Changes to a nanobody against a GntR family transcriptional regulator

The target is a GntR family transcriptional regulator from Bacillota, possibly a single domain of it.

Target sequence: MNIFLSNLSGKSLYEQIYEQIKQQILEGTLSAGAALPTIRGLAKDLKISVITTARAYSDLERDGFIYSVVGKGSFVSERNQEFVSRQNRSEMRENIQKAVQIARRMNMTRQDFREFVEEVAEGEQWKD

Starting nanobody, numbered sequentially along the chain: QVQLQESGGGLVQAGGSLRLSCTASGRGFSTYSIGWFRQAPGKDREFVAAISTDGRYTDNAGSVKGRFTISRDNAKNTVYLQMNSLKPEDTAVYYCAAIKNGYEFVVENVDYWGQGTQVTVSS

Modelled complex:
Amino acid sequence: MNIFLSNLSGKSLYEQIYEQIKQQILEGTLSAGAALPTIRGLAKDLKISVITTARAYSDLERDGFIYSVVGKGSFVSERNQEFVSRQNRSEMRENIQKAVQIARRMNMTRQDFREFVEEVAEGEQWKD
Amino acid sequence: QVQLQESGGGLVQAGGSLRLSCTASGRGFSTYSIGWFRQAPGKDREFVAAISTDGRYTDNAGSVKGRFTISRDNAKNTVYLQMNSLKPEDTAVYYCAAIKNGYEFVVENVDYWGQGTQVTVSS
């Protein structure tokens, strides 16, 4: 695993670590089930804080690219990407179903519900 | 905004111990890594120790490694610096600092400073 940090990139160190590990996973350079360096080991090799390295690993785990096993370290996930996506979609489905049941109790039409969903969504920030 | 207030400084003999506290108020405390810098007379502020937002990860300056321990109680919005085996060269004003999580602990990255507390170690 090769990580090259630059003060000129305009990105924080944890973002650079995150993106480079993510890219190596997506390219297949880091295979599913492969062990990553320990957070402390990588921080030492890069001569940066453990806190910075820990932030990058936390973000990779949150996004499903790696998983951690207590006492054993961090590993490249293939299953977790698909599993996390399915779990998030399942949770979203459940919440929408609850919202539909409330709308039915209020005697909303399907169109009224769609308009309300759009109104709620307009109050949030979305990626383009 | 985060406001930081230090306590626990004082005079101690070489080889002694002190525990500094940093209590935060205001919004966003949980999103900050908290750490300590110190400034001896005639010197620049230097990094001492830092702790991640969830308390799982810490960094220490080499000069205090093995002697100082940083810990965090998020229920009390408080970070502690336990200073053991104190030496006269540890004499300084100690400042609590808040830095966004994942950023390096350097003076340039500090978003909020405390007022400072004096630690004096006599020989």

All structures and effects described here come from a prediction model and may not reflect real binding.

Round 1. Y57F removes the hydroxyl from the binder's Tyr57, a CDR2 residue that lies against Ile39, Val50 and Ala54 of the target. As a result of Y57F, predicted affinity is lost, and the starting design remains the parent. The model cannot place the variant with confidence. Phenylalanine ought to suit such a hydrophobic patch, and the tyrosine shows no hydrogen bond to the target, so the contacts do not explain the loss.

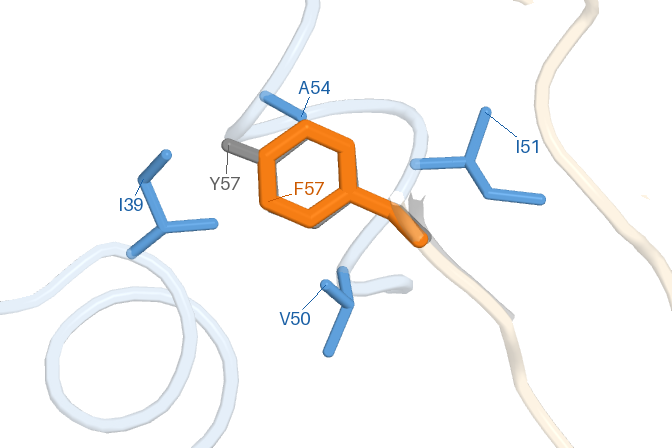
Y57F laid onto the parent's pose near target Ile39, Val50, Ile51 and Ala54, with the old side chain gray, the new one orange and target residues blue. The close-ups each come from a single predicted structure, whose polar contacts are dashed; the text follows the consensus of the predictions, so the two can differ.

Round 2. S33M puts a long, flexible side chain in CDR1, where the binder's Ser33 only grazes the target's Ile51. Following S33M, predicted binding is greatly reduced. No reliable pose emerges. Methionine is a reasonable partner for isoleucine chemically, so the likelier problem is a lack of room.

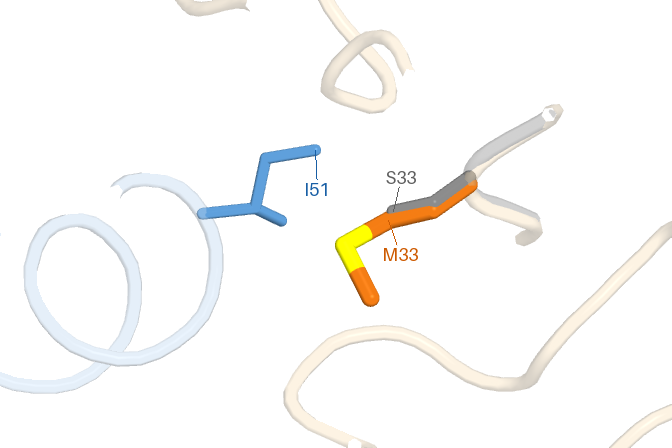
S33M laid onto the parent's pose beside target Ile51.

Round 3. Y103E replaces a CDR3 tyrosine that rests against the target's Ser12 and Tyr14. For Y103E, the predicted call is far better, and this variant becomes the parent. Glu103 gives up the ring packing and hydrogen-bonds to Ser12, while the binder's Asp59 loses its bond to the backbone of target Ile51. A carboxylate that reaches the serine apparently serves this site better than an aromatic ring lying across it.

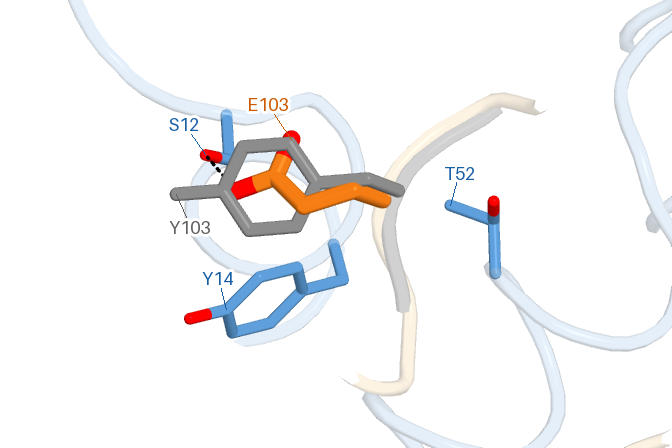
Y103E with target Ser12, Tyr14 and Thr52.

Round 4. A50V adds two methyl groups to the binder's Ala50, in CDR2, which makes only marginal contact with target Ile51. This change is expected to weaken the complex substantially. The valine does pack against Ile51, but the binder's Asp59 loses the hydrogen bond and packing it has with target Ser49 in the parent, along with its bond to the backbone of target Val50. The added bulk probably shifts the two surfaces enough to spoil those polar contacts.

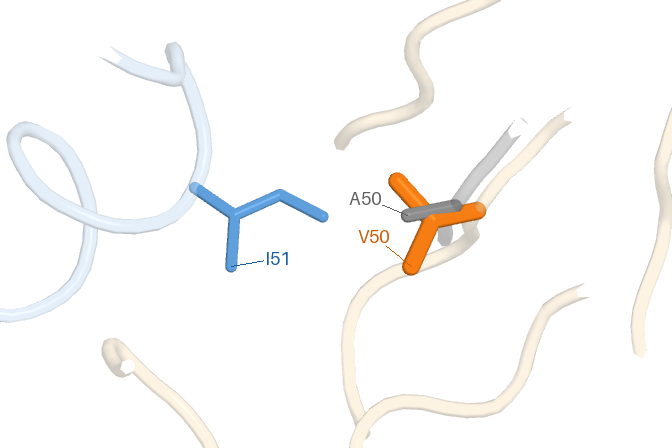
A50V next to target Ile51.

Round 5. E103D shortens the binder's Glu103, the hydrogen-bond partner of target Ser12, by one methylene. From what the model says, E103D likely diminishes binding. The aspartate only brushes the target's Ser12, Tyr14 and Thr52, and the binder's Asp59 stops packing on target Val50. Since the charge is the same, reach seems to be what the shorter side chain lacks.

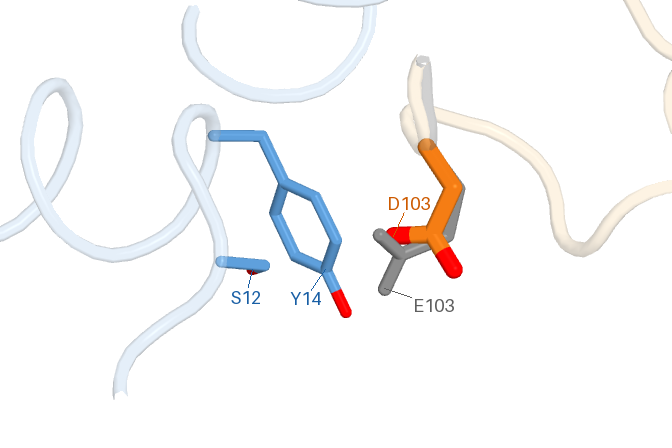
E103D with target Ser12 and Tyr14.

Round 6. S52L enlarges the binder's Ser52, a CDR2 residue already packed against target Ile51. For the binder carrying S52L, predicted association is strongly disfavored relative to the parent. The model finds no convincing arrangement of the complex. If a serine is already in contact, there is presumably too little space for a leucine.

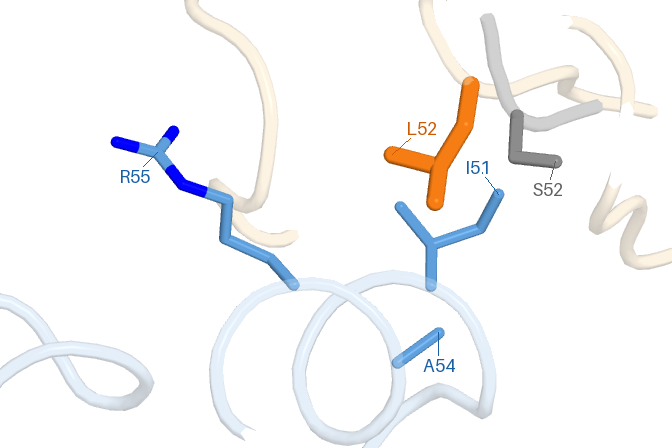
S52L with target Ile51, Ala54 and Arg55.

Round 7. S33L puts a branched hydrophobe in place of the binder's Ser33, which sits just within reach of target Ile51. As a result of S33L, much of the predicted affinity is lost. The leucine packs on Ile51, and the binder's Asp59 regains its bond to that residue's backbone. However, hydrogen bonds disappear between binder Asp59 and target Ser49, between the binder's Gly102 backbone and target Thr52, and between binder Glu103 and target Ser12. Making room for the leucine seems to disturb both CDR2 and CDR3.

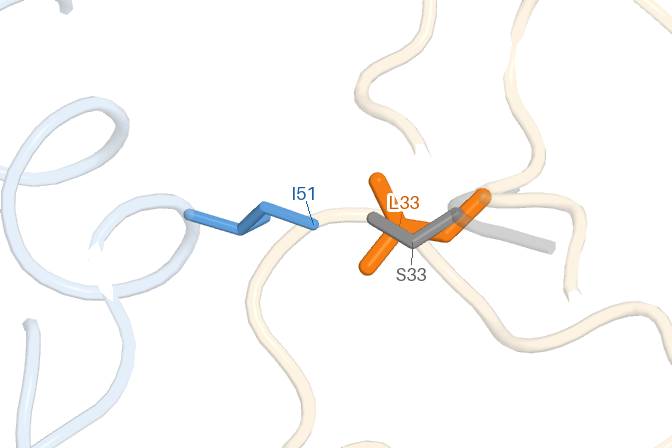
S33L beside target Ile51.

Round 8. E103T exchanges the binder glutamate that bonds to target Ser12 for a short, neutral, branched residue. Following E103T, modelled binding is sharply reduced. Threonine makes only glancing contact with the target's Tyr14 and Thr52, and the binder's Glu104 loses its bond to the backbone of target Ser49. Aspartate misses Ser12 too but costs less, which suggests that charge or an unbranched shape helps here in addition to length.

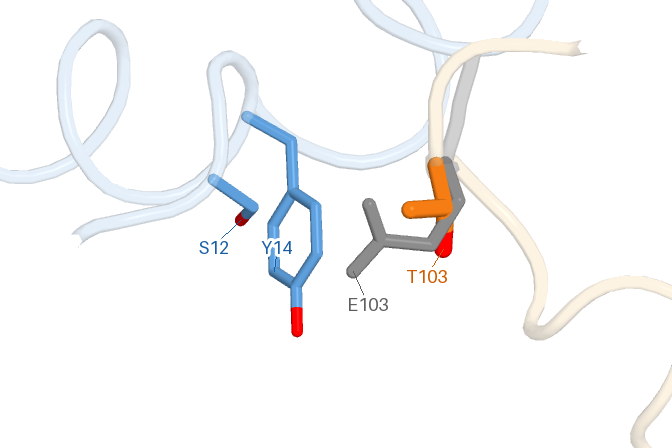
E103T with target Ser12 and Tyr14.

Round 9. S33K brings a positive charge to the binder's position 33, where serine lightly contacts target Ile51. The predicted call on S33K is far worse. The variant has no dependable pose. Burying a lysine beside an isoleucine would be costly, but uncharged methionine and leucine also fare badly, so size is the simplest common explanation.

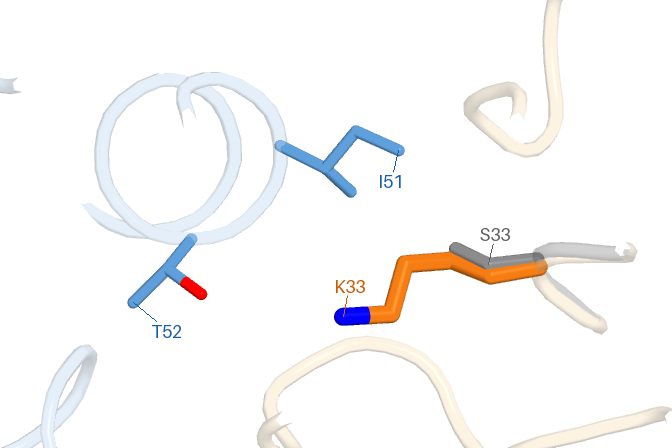
S33K laid onto the parent's pose near target Ile51 and Thr52.

Round 10. F105K replaces the binder's Phe105, a CDR3 residue that skims target Ile51. The change is expected to weaken the complex severely. Again the model cannot settle on a placement. Losing so light a contact hardly accounts for this; perhaps a flexible, charged side chain is unwelcome near Ile51, or supports the loop poorly.

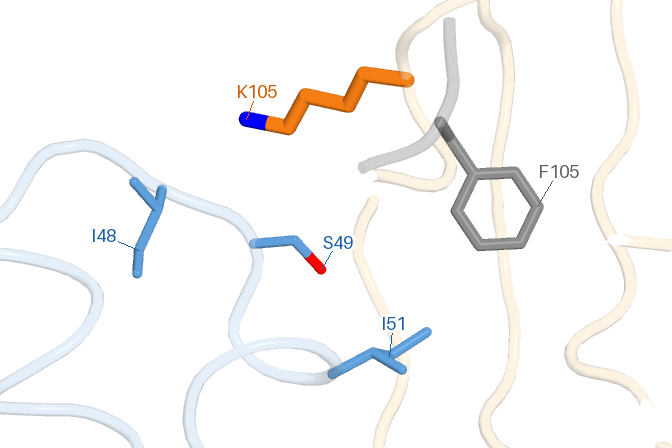
F105K laid onto the parent's pose near target Ile48, Ser49 and Ile51.

Round 11. S52V makes a modest enlargement of the binder's Ser52, which sits against target Ile51. According to the model, S52V likely diminishes binding a great deal. Valine keeps the Ile51 contact, and the binder's Glu104 picks up a hydrogen bond to target Ser49, but binder Asp59 loses its bonds to Ser49 and to the backbone of target Val50. The pattern resembles A50V and, together with S52L, suggests that extra hydrophobic bulk does not fit here.

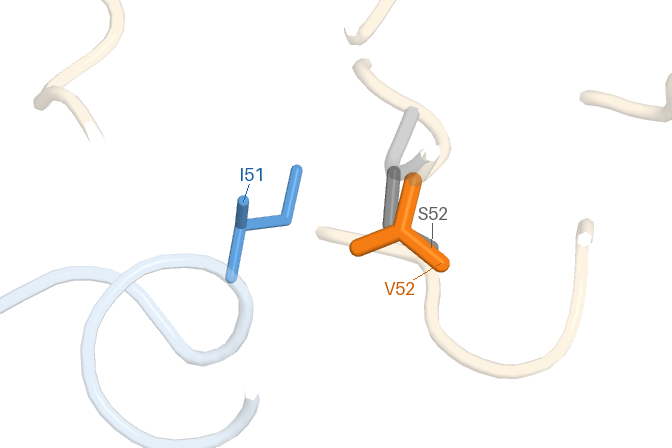
S52V against target Ile51.

Round 12. I51Y changes the binder's own Ile51, in CDR2, which has only a faint contact with the target residue that happens also to be Ile51. For the binder carrying I51Y, predicted association is disfavored relative to the parent. The tyrosine makes the same faint contact, so the interface offers no explanation. This position usually faces into a nanobody's core, where a large ring may fit poorly.

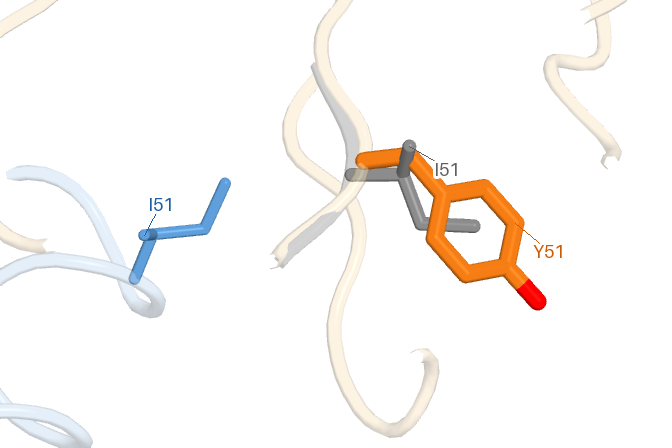
The binder's I51Y with target Ile51.

Round 13. D59S removes the carboxylate from the binder's Asp59, in CDR2, which packs against target Ser49 and Val50 and hydrogen-bonds to Ser49 and the Val50 backbone. As a result of D59S, computed affinity is lost. Serine retains only a slight contact with Ser49. These target residues lie at the start of a helix, where exposed backbone amides welcome a carboxylate, and a short hydroxyl is probably a poor substitute.

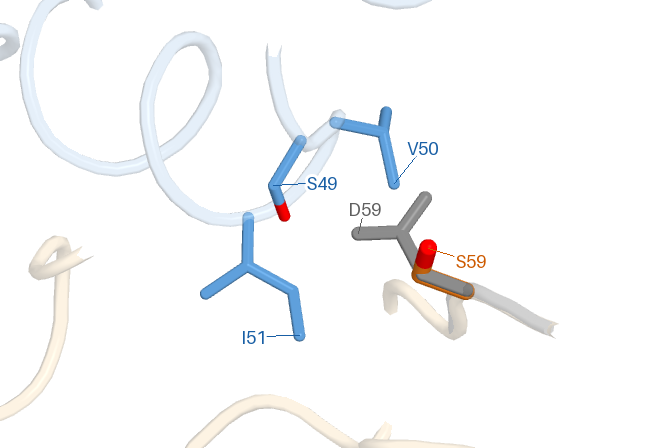
D59S with target Ser49, Val50 and Ile51.

Round 14. Y57D puts a small acid in place of the binder tyrosine that covers the target's Ile39, Val50 and Ala54. Following Y57D, predicted binding is reduced. The aspartate packs only on Val50. The binder's Asp59 trades its bond to target Ser49 for one to the backbone of target Ile51, and binder Glu104 gains a bond to Ser49. Uncovering the hydrophobic patch is a plausible cost, although Y57F shows that a ring alone is not enough.

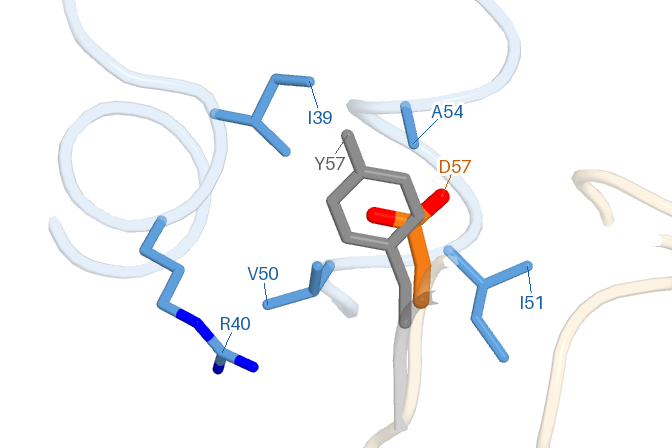
Y57D with target Ile39, Arg40, Val50, Ile51 and Ala54.

Round 15. T58D places an acid at the binder's Thr58, a CDR2 residue on the fringe of the target's Arg40 and Val50. For T58D, the predicted call is about the same, and the parent is kept. Asp58 has only a marginal contact with Arg40 and forms no salt bridge. The opposite charges seem too loosely associated to make a difference.

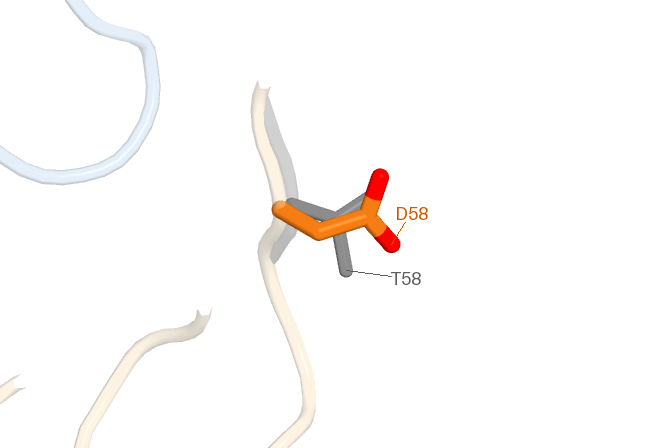
T58D, with no target residue close enough to be drawn.

Round 16. F105P substitutes proline for the binder's Phe105, whose contact with target Ile51 is slight. F105P is expected to strengthen the complex, and it is carried forward. Proline packs against target Ser49, as does the binder's neighboring Glu104. Its compact, nonpolar ring may fit this spot and also stiffen CDR3, neither of which lysine would do.

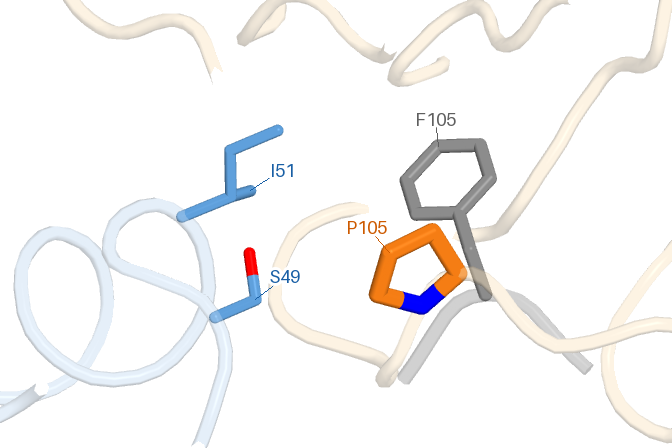
F105P with target Ser49 and Ile51.

The best design overall is Y103E+F105P, predicted to be far better than the start and modelled with a confident interface.

Final sequence: QVQLQESGGGLVQAGGSLRLSCTASGRGFSTYSIGWFRQAPGKDREFVAAISTDGRYTDNAGSVKGRFTISRDNAKNTVYLQMNSLKPEDTAVYYCAAIKNGEEPVVENVDYWGQGTQVTVSS

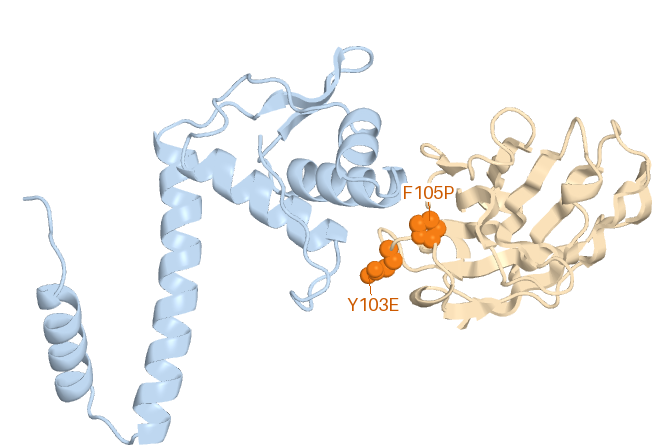
The final complex, with the target pale blue, the binder pale orange and the side chains that differ from the start as orange spheres.

The predictions favor a binder that meets the target's stretch from Ile48 to Arg55, and the nearby Ser12, with well-placed acids. In CDR2, Asp59 bonds to target Ser49 and the Val50 backbone, while Tyr57 covers target Ile39, Val50 and Ala54 and is preferred to both phenylalanine and aspartate. In CDR3, position 103 needs the reach of glutamate to bond to target Ser12, and position 105 does best with proline against target Ser49. The binder's Glu104 packs on target Leu13, Ile48 and Ser49 and bonds to Thr52 and the Ser49 backbone, while the backbones of binder Asn101 and Gly102 bond to target Arg55 and Thr52, respectively. These residues were never varied, so their importance is inferred from contacts alone.

Above all, the predictions favor keeping the binder's Ser33, Ala50 and Ser52 small around the target's Ile51. That isoleucine looks like an invitation to add hydrophobic bulk, yet every enlargement at these positions costs either hydrogen bonds elsewhere or a credible pose. Lysine at binder position 105 and tyrosine at binder position 51 are also best avoided, whereas position 58 accepts either threonine or aspartate.